User: Which surface of the target does this minibinder cover? The target is a bacterial transcriptional regulator of the HxlR family.

Target sequence: MSKKKDLAPQCSIDYGFQRIGGKHKGRIIWHLSHGLLRYGQLRKAVTGIAPKMLTQALRELEDDGLIKRYEYIELPPRVEYELTDSGRELLPFIKLLGDWATKEMARLNIPSMHVPRYKPGILNESATSHTNTSSPVAAAVEV

Starting binder: MSTYEKMKALYDEIVAEAKASGKYTEEELFNRVSEAFAELAAKNPDYSADWEGVFYDRVEKEFK

Modelled complex:
Amino acid sequence: MSKKKDLAPQCSIDYGFQRIGGKHKGRIIWHLSHGLLRYGQLRKAVTGIAPKMLTQALRELEDDGLIKRYEYIELPPRVEYELTDSGRELLPFIKLLGDWATKEMARLNIPSMHVPRYKPGILNESATSHTNTSSPVAAAVEV
Amino acid sequence: MSTYEKMKALYDEIVAEAKASGKYTEEELFNRVSEAFAELAAKNPDYSADWEGVFYDRVEKEFK
Repeated sequence: MSKKKDLAPQCSIDYGFQRIGGKHKGRIIWHLSHGLLRYGQLRKAVTGIAPKMLTQALRELEDDGLIKRYEYIELPPRVEYELTDSGRELLPFIKLLGDWATKEMARLNIPSMHVPRYKPGILNESATSHTNTSSPVAAAVEV
Repeated sequence: MSTYEKMKALYDEIVAEAKASGKYTEEELFNRVSEAFAELAAKNPDYSADWEGVFYDRVEKEFK
């Protein structure tokens, strides 16, 4: 059966939590905000998740149209995931939830686990266009 | 044998044993496979968790 025969939602809030409720789906969506990830990258990024829970959450997110799964028939095979447009629309909500939680954790002296500040695909480059508009001096002295 | 080939052989063996016994639930099969892969990973530095997704998705199919 689908992971559920969707319970008729009581309201839109109920519908929303039926899609992304639980401990892991928001974390998965957040990590996918930075681009397509392989299964192993997700497993590493969502620290502490058991393989069963990750596999189930990914299946449910795919069934709900929030992520897209690509399976490559190469050897060794790999599976990759990315957000759909619908899934990407949840990112502002997840960000606001995280902002609220950050303040609450500080108020309660709850330390955060290490979350990579630096995510693949976000800081792609020093993309600052190096528009050197007229300073020829330093170049003459460097090797 | 490459580590991926060991992984596939291990998966196939576990599934065959489960089907022959007739006693595994999907959850028990998943857990057995997951434990075996963890042991393989501990012994093989070139093991990649990227390969796991294919096998974990197949576990459901074994009960259909």

Model: It covers a patch rich in positive charge. Target helices contribute Y39, G40, R43, P51, K52, T55 and R59, a strand adds R69, and loops supply R38, P76 and P77. The binder meets them mainly with its third helix. All structures and effects here are computed predictions judged at the interface, not measurements. Each mutant is compared with the template, the best design so far.

User: Does the binder gain or lose affinity with F to Y at position 30, D to A at 50, G to E at 53 and V to F at 54?

Model: It loses a great deal of predicted affinity, and no reliable complex emerges. In the template, binder F30 rests against target P51, K52 and T55, D50 pairs with R38, G53 skims Y39, R69 and V79, and V54 meets P77. Crowding or the missing charge could be responsible, but no single substitution can be blamed.

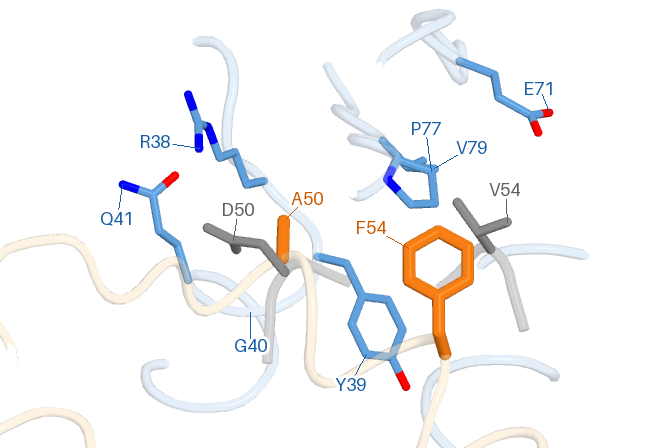
D to A at position 50 and V to F at 54 near target R38, G40 and P77, with old side chains gray, new ones orange and target residues blue. Throughout, dashed lines are the polar contacts of just the one model drawn; the text follows the consensus of the predictions, so the two can differ.

User: Should F to N at position 30 be avoided?

Model: Yes, predicted binding drops. In the binder's second helix, asparagine keeps contact with target K52 but lets go of P51 and T55. New contacts elsewhere, with target R43, T55 and R59, do not compensate. A small polar group probably covers this patch less well than a phenyl ring.

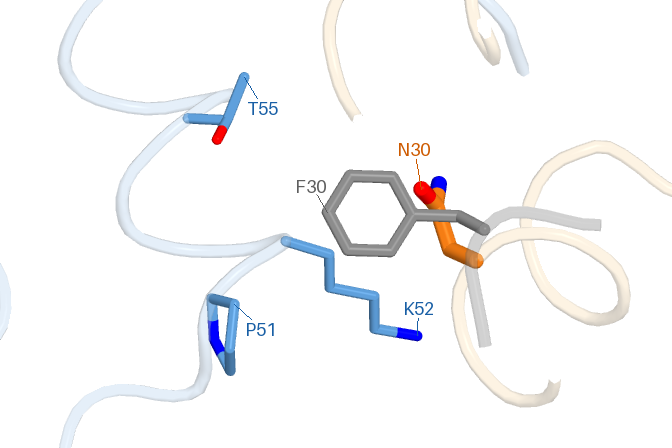
F to N at position 30, with target P51, K52 and T55.

User: Does Y to W at position 56 make a better or a worse binder?

Model: A worse one, by prediction. Like tyrosine, tryptophan lies against target Y39 and P51, and it adds a hydrogen bond to Y39 and contact with T55. However, binder F30 loses P51, so the larger ring may be displacing its neighbor.

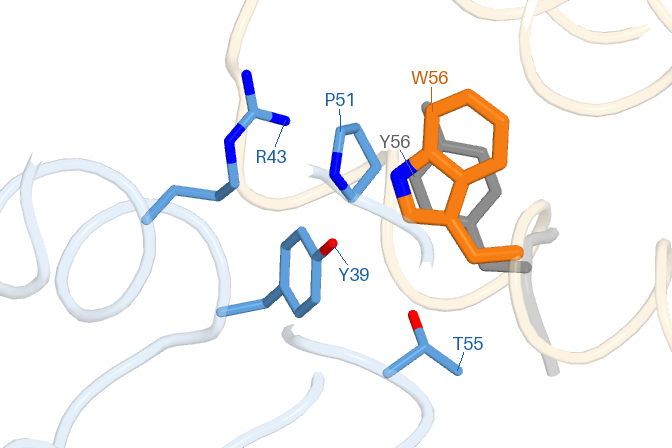
Y to W at position 56, with target Y39, R43, P51 and T55.

User: How does binding shift, if at all, with E to Y at position 52?

Model: It shifts sharply downward in the prediction, leaving the binder's placement uncertain. The template's glutamate, in the third helix, leans on target Y39 and forms a salt bridge with R43. Tyrosine is bulkier and cannot supply that charge.

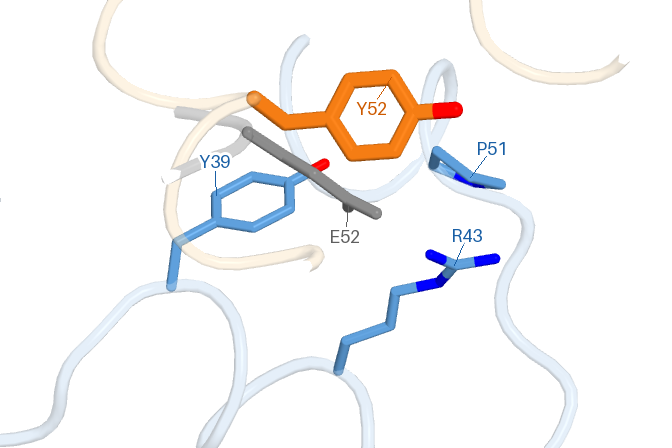
E to Y at position 52, with target Y39, R43 and P51.

User: Does E to M at position 52 gain or lose affinity?

Model: It loses heavily in predicted affinity, again without a dependable complex. Methionine is flexible and close to glutamate in size, which suggests that bulk alone is not the problem and that the carboxylate facing target R43 matters.

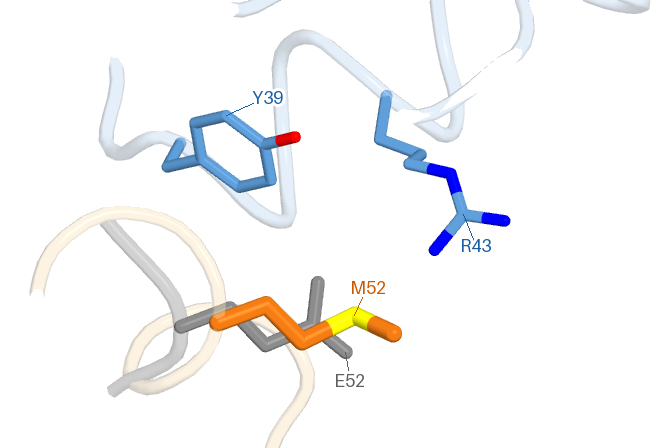
E to M at position 52, with target Y39 and R43.

User: Is F to R at position 30 one to avoid?

Model: Yes, modelled binding falls steeply, and the binder finds no convincing position. Arginine would put a positive charge beside target K52 and remove the ring covering P51. Together with the asparagine result, this suggests the site prefers a nonpolar surface.

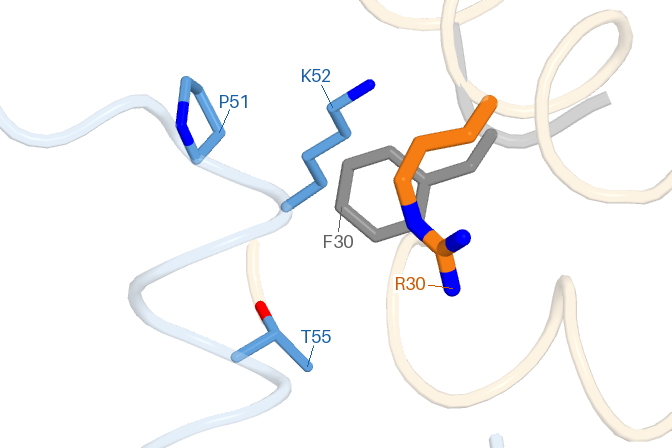
F to R at position 30, with target P51, K52 and T55.

User: Is the binder better or worse with S to H at position 34 and D to R at 50?

Model: Much worse, as predicted, with no trustworthy arrangement. Binder S34 only grazes target P51, whereas D50 pairs with R38 and hydrogen-bonds to the G40 backbone. Placing arginine against arginine is a plausible cause, though the histidine may contribute.

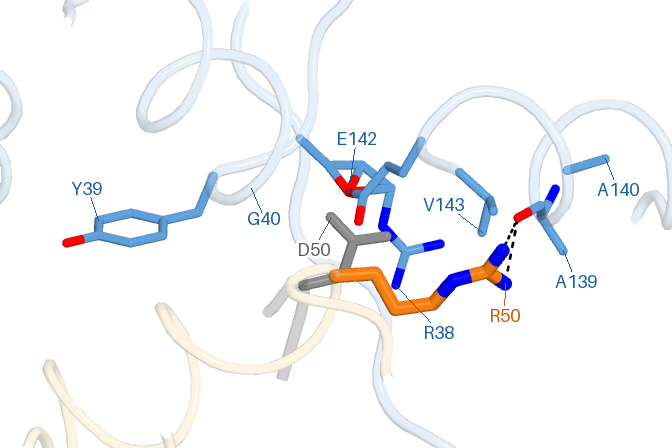
D to R at position 50, with target R38, Y39 and G40.

User: Which way does binding move with E to N at position 52?

Model: Downward in the model, though less than with tyrosine or methionine. Asparagine still touches target Y39, but the salt bridge to R43 is gone. A small polar residue seems to preserve the docking without replacing the charge.

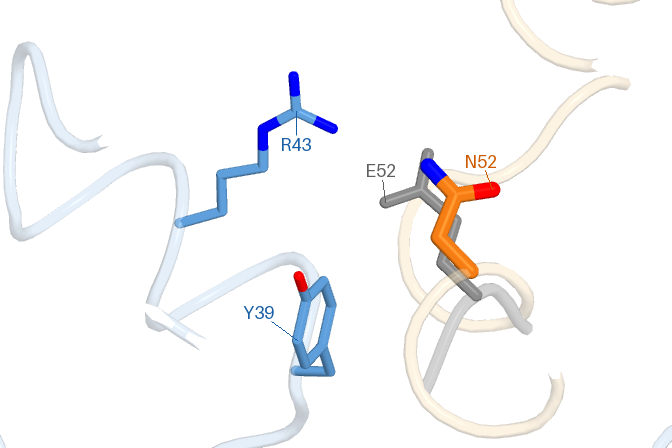
E to N at position 52, with target Y39 and R43.

User: Do S to D at position 48 and D to N at 50 raise or lower affinity?

Model: They raise predicted affinity, and this mutant becomes the template. Binder N50 gives up the salt bridge to target R38 but stays against it, keeps the G40 backbone hydrogen bond, nestles against G40 and adds a bond to the Q41 backbone. Binder E60 also settles against R59. Loop position 48 makes no lasting contact before or after. The backbone bonding may explain the gain, but the substitutions are not tested separately.

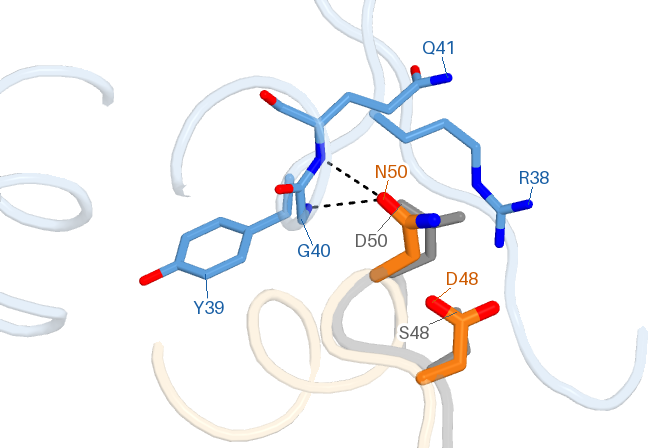
D to N at position 50 and S to D at 48, with target R38, Y39, G40 and Q41.

User: Should K to Q at position 64 be avoided?

Model: Not necessarily; it is predicted to be about neutral. The binder's last residue has no persistent target contact in either form. Binder N50 loses its close fit against target G40, at little apparent cost, and the template stays as it is.

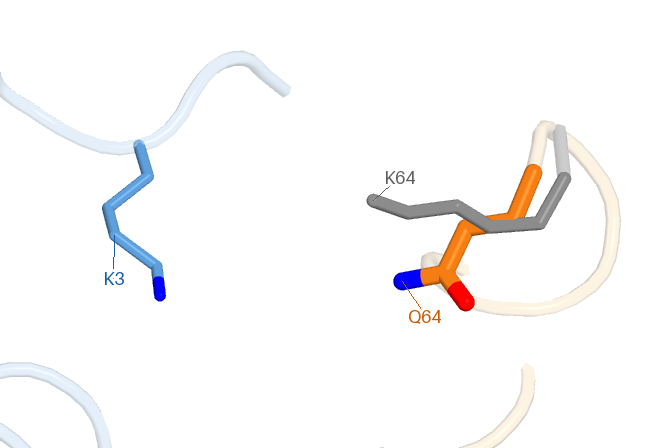
K to Q at position 64, with target K3.

User: Does N to E at position 50 improve or worsen the binder?

Model: It worsens predicted binding greatly. Glutamate restores the salt bridge to target R38 and keeps the G40 backbone bond, but loses the one to Q41. Binder E52 and Y56 both come away from target Y39. The longer side chain may push the helix out of place, a cost the salt bridge does not repay.

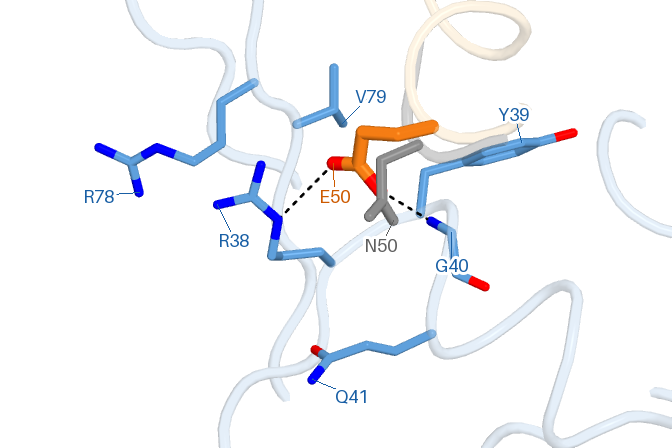
N to E at position 50, with target R38, Y39, G40 and Q41.

User: How does binding respond to D to E at position 57?

Model: It shifts upward in the prediction, and the substitution joins the template. Glutamate keeps the salt bridge to target R69 and adds a hydrogen bond to Y81, probably through its extra reach. The gain comes despite binder E27 losing a salt bridge to target K52 and N50 easing off G40.

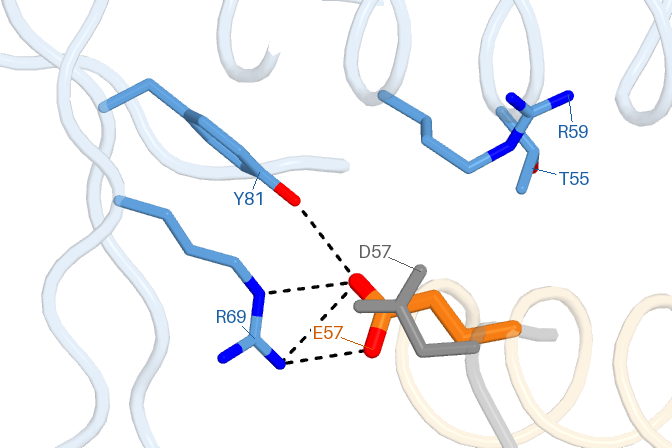
D to E at position 57, with target T55, R59, R69 and Y81.

User: Is affinity gained or lost with F to V at position 30, E to K at 52, E to K at 57 and K to R at 64?

Model: Much of the predicted affinity is lost, and no credible complex forms. The lysines would face target R43 and R69, likely turning attraction into repulsion, while valine offers target P51 less surface. Position 64 has no stable contact in the template. The individual effects cannot be separated.

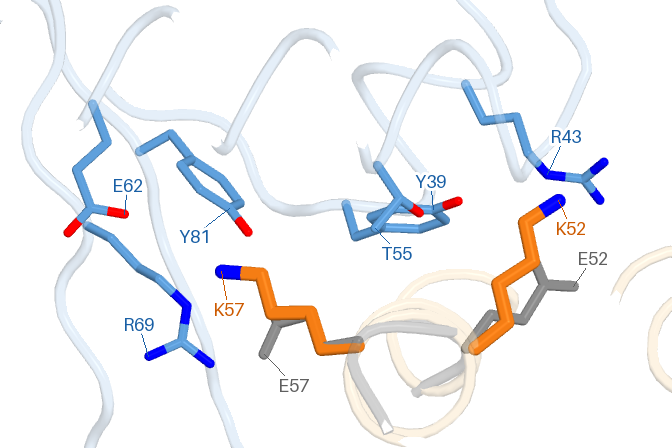
E to K at positions 52 and 57, with the mutant laid onto the template's pose near target Y39, R43, R69 and Y81.

User: Should I avoid Y to L at position 56?

Model: Yes, computed binding drops sharply. The template's tyrosine sits against target Y39, P51 and T55, and leucine only brushes them. Since tryptophan also fares worse, the site appears to suit a ring of about tyrosine's size.

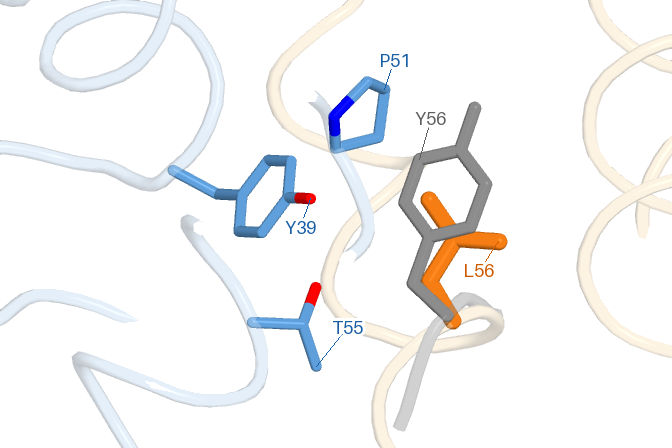
Y to L at position 56, with target Y39, P51 and T55.

User: Do D to E at position 12, E to D at 27, A to D at 49 and K to Q at 64 give a better or a worse binder?

Model: A better one, by prediction, and all are carried forward. Binder position 49 goes from skimming target Y39 and G40 to resting on G40 and pairing with K44. D27 forms a salt bridge with target K52, which E27 hardly reaches, and binder E26 joins in, although F30 loses T55. Positions 12 and 64 stay off the interface. The new charge pairs are the likeliest explanation, but none is isolated.

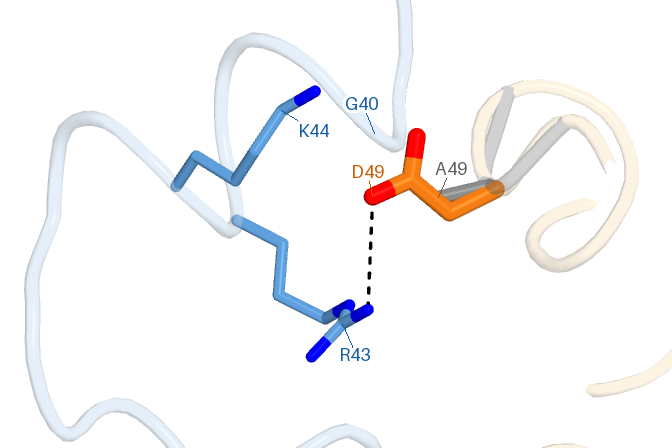
A to D at position 49, with target G40, R43 and K44.

User: Does binding shift with K to E at position 43 of the binder?

Model: It stays about level in the model, so the template is unchanged. This second-helix position has no lasting target contact with either charge, though binder F30 regains target T55. Added negative charge seems to do little without a partner nearby.

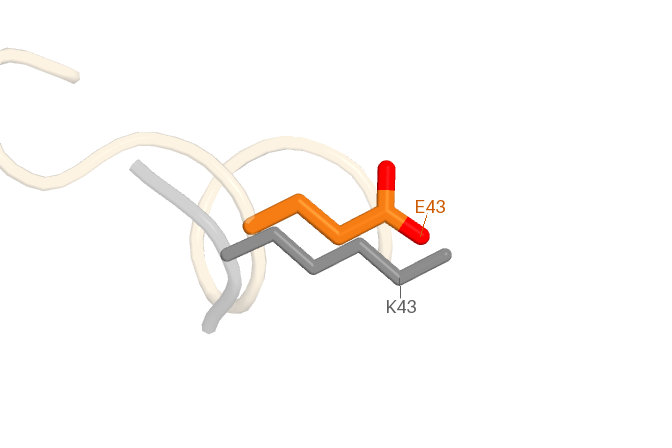
K to E at position 43, with no target residue close enough to draw.

User: Does E to L at position 62 gain or lose affinity?

Model: It gains predicted affinity and enters the template. Neither residue makes steady contact with the target, so the contacts do not explain the result. Leucine might stabilize the binder's third helix, but that is conjecture.

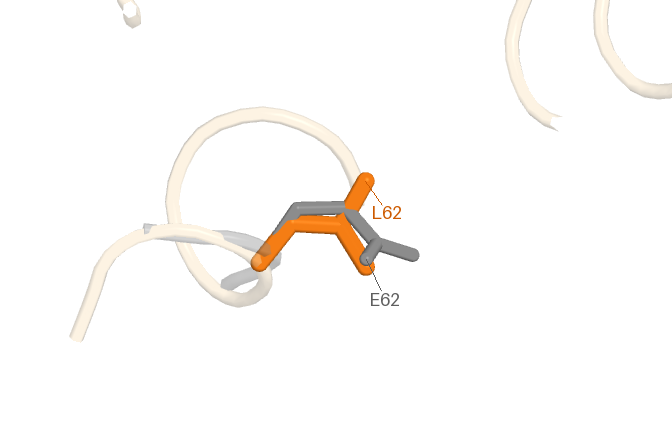
E to L at position 62, with no target residue near enough to show.

User: Should N to K at position 50 be avoided?

Model: Yes, predicted binding falls a long way. Lysine lies against target R38 and R78, with its charge close to that of R78, and the backbone hydrogen bonds to G40 and Q41 disappear. Repulsion and the lost bonds probably both count.

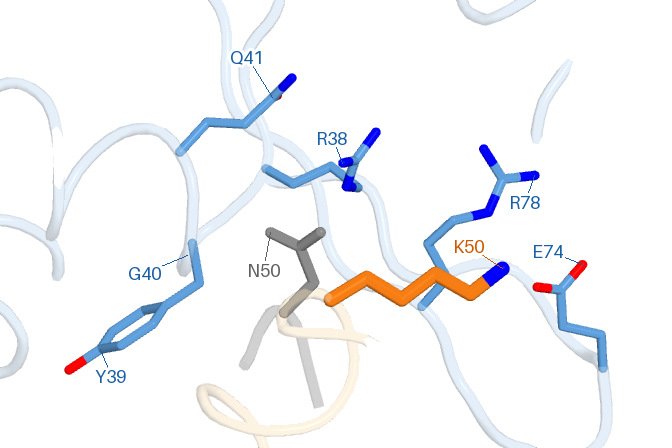
N to K at position 50, with target R38, G40, Q41 and R78.

User: Which design comes out best, and what does this target want from a binder?

Model: The best is the template that takes up leucine at position 62. It also carries E12, D27, D48, D49, N50, E57 and Q64, and is predicted to bind far better than the start, with a confidently modelled interface.

Final binder: MSTYEKMKALYEEIVAEAKASGKYTEDELFNRVSEAFAELAAKNPDYDDNWEGVFYERVEKLFQ

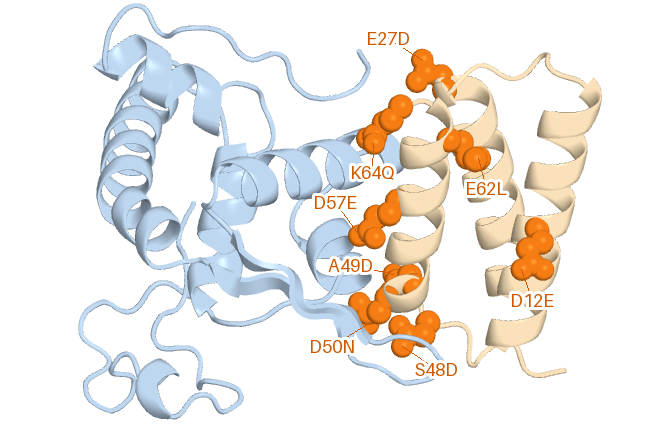
The final complex, with the target pale blue, the binder pale orange and side chains that differ from the start as orange spheres.

The predictions favor aromatic contacts surrounded by well-placed acids. Binder F30 covers target P51 and K52, and Y56 fits against Y39, P51 and T55. Binder E52 pairs with target R43, and E57 reaches both R69 and Y81. Position 50 appears to suit a short polar side chain, with asparagine bonding to the target backbone at G40 and Q41.

Further salt bridges join binder E26 and D27 to target K52, D49 to R43 and K44, and E60 to R59. Binder Y4, W51 and V54 cover the target's P76 and P77 loop. None of these positions is tested alone.

The predictions argue against positive charge at binder positions 30 and 50, and probably at 52 and 57. They also disfavor a small polar residue at 30, removing the acid at 52, lengthening 50 to glutamate, and replacing Y56 with either a larger ring or leucine.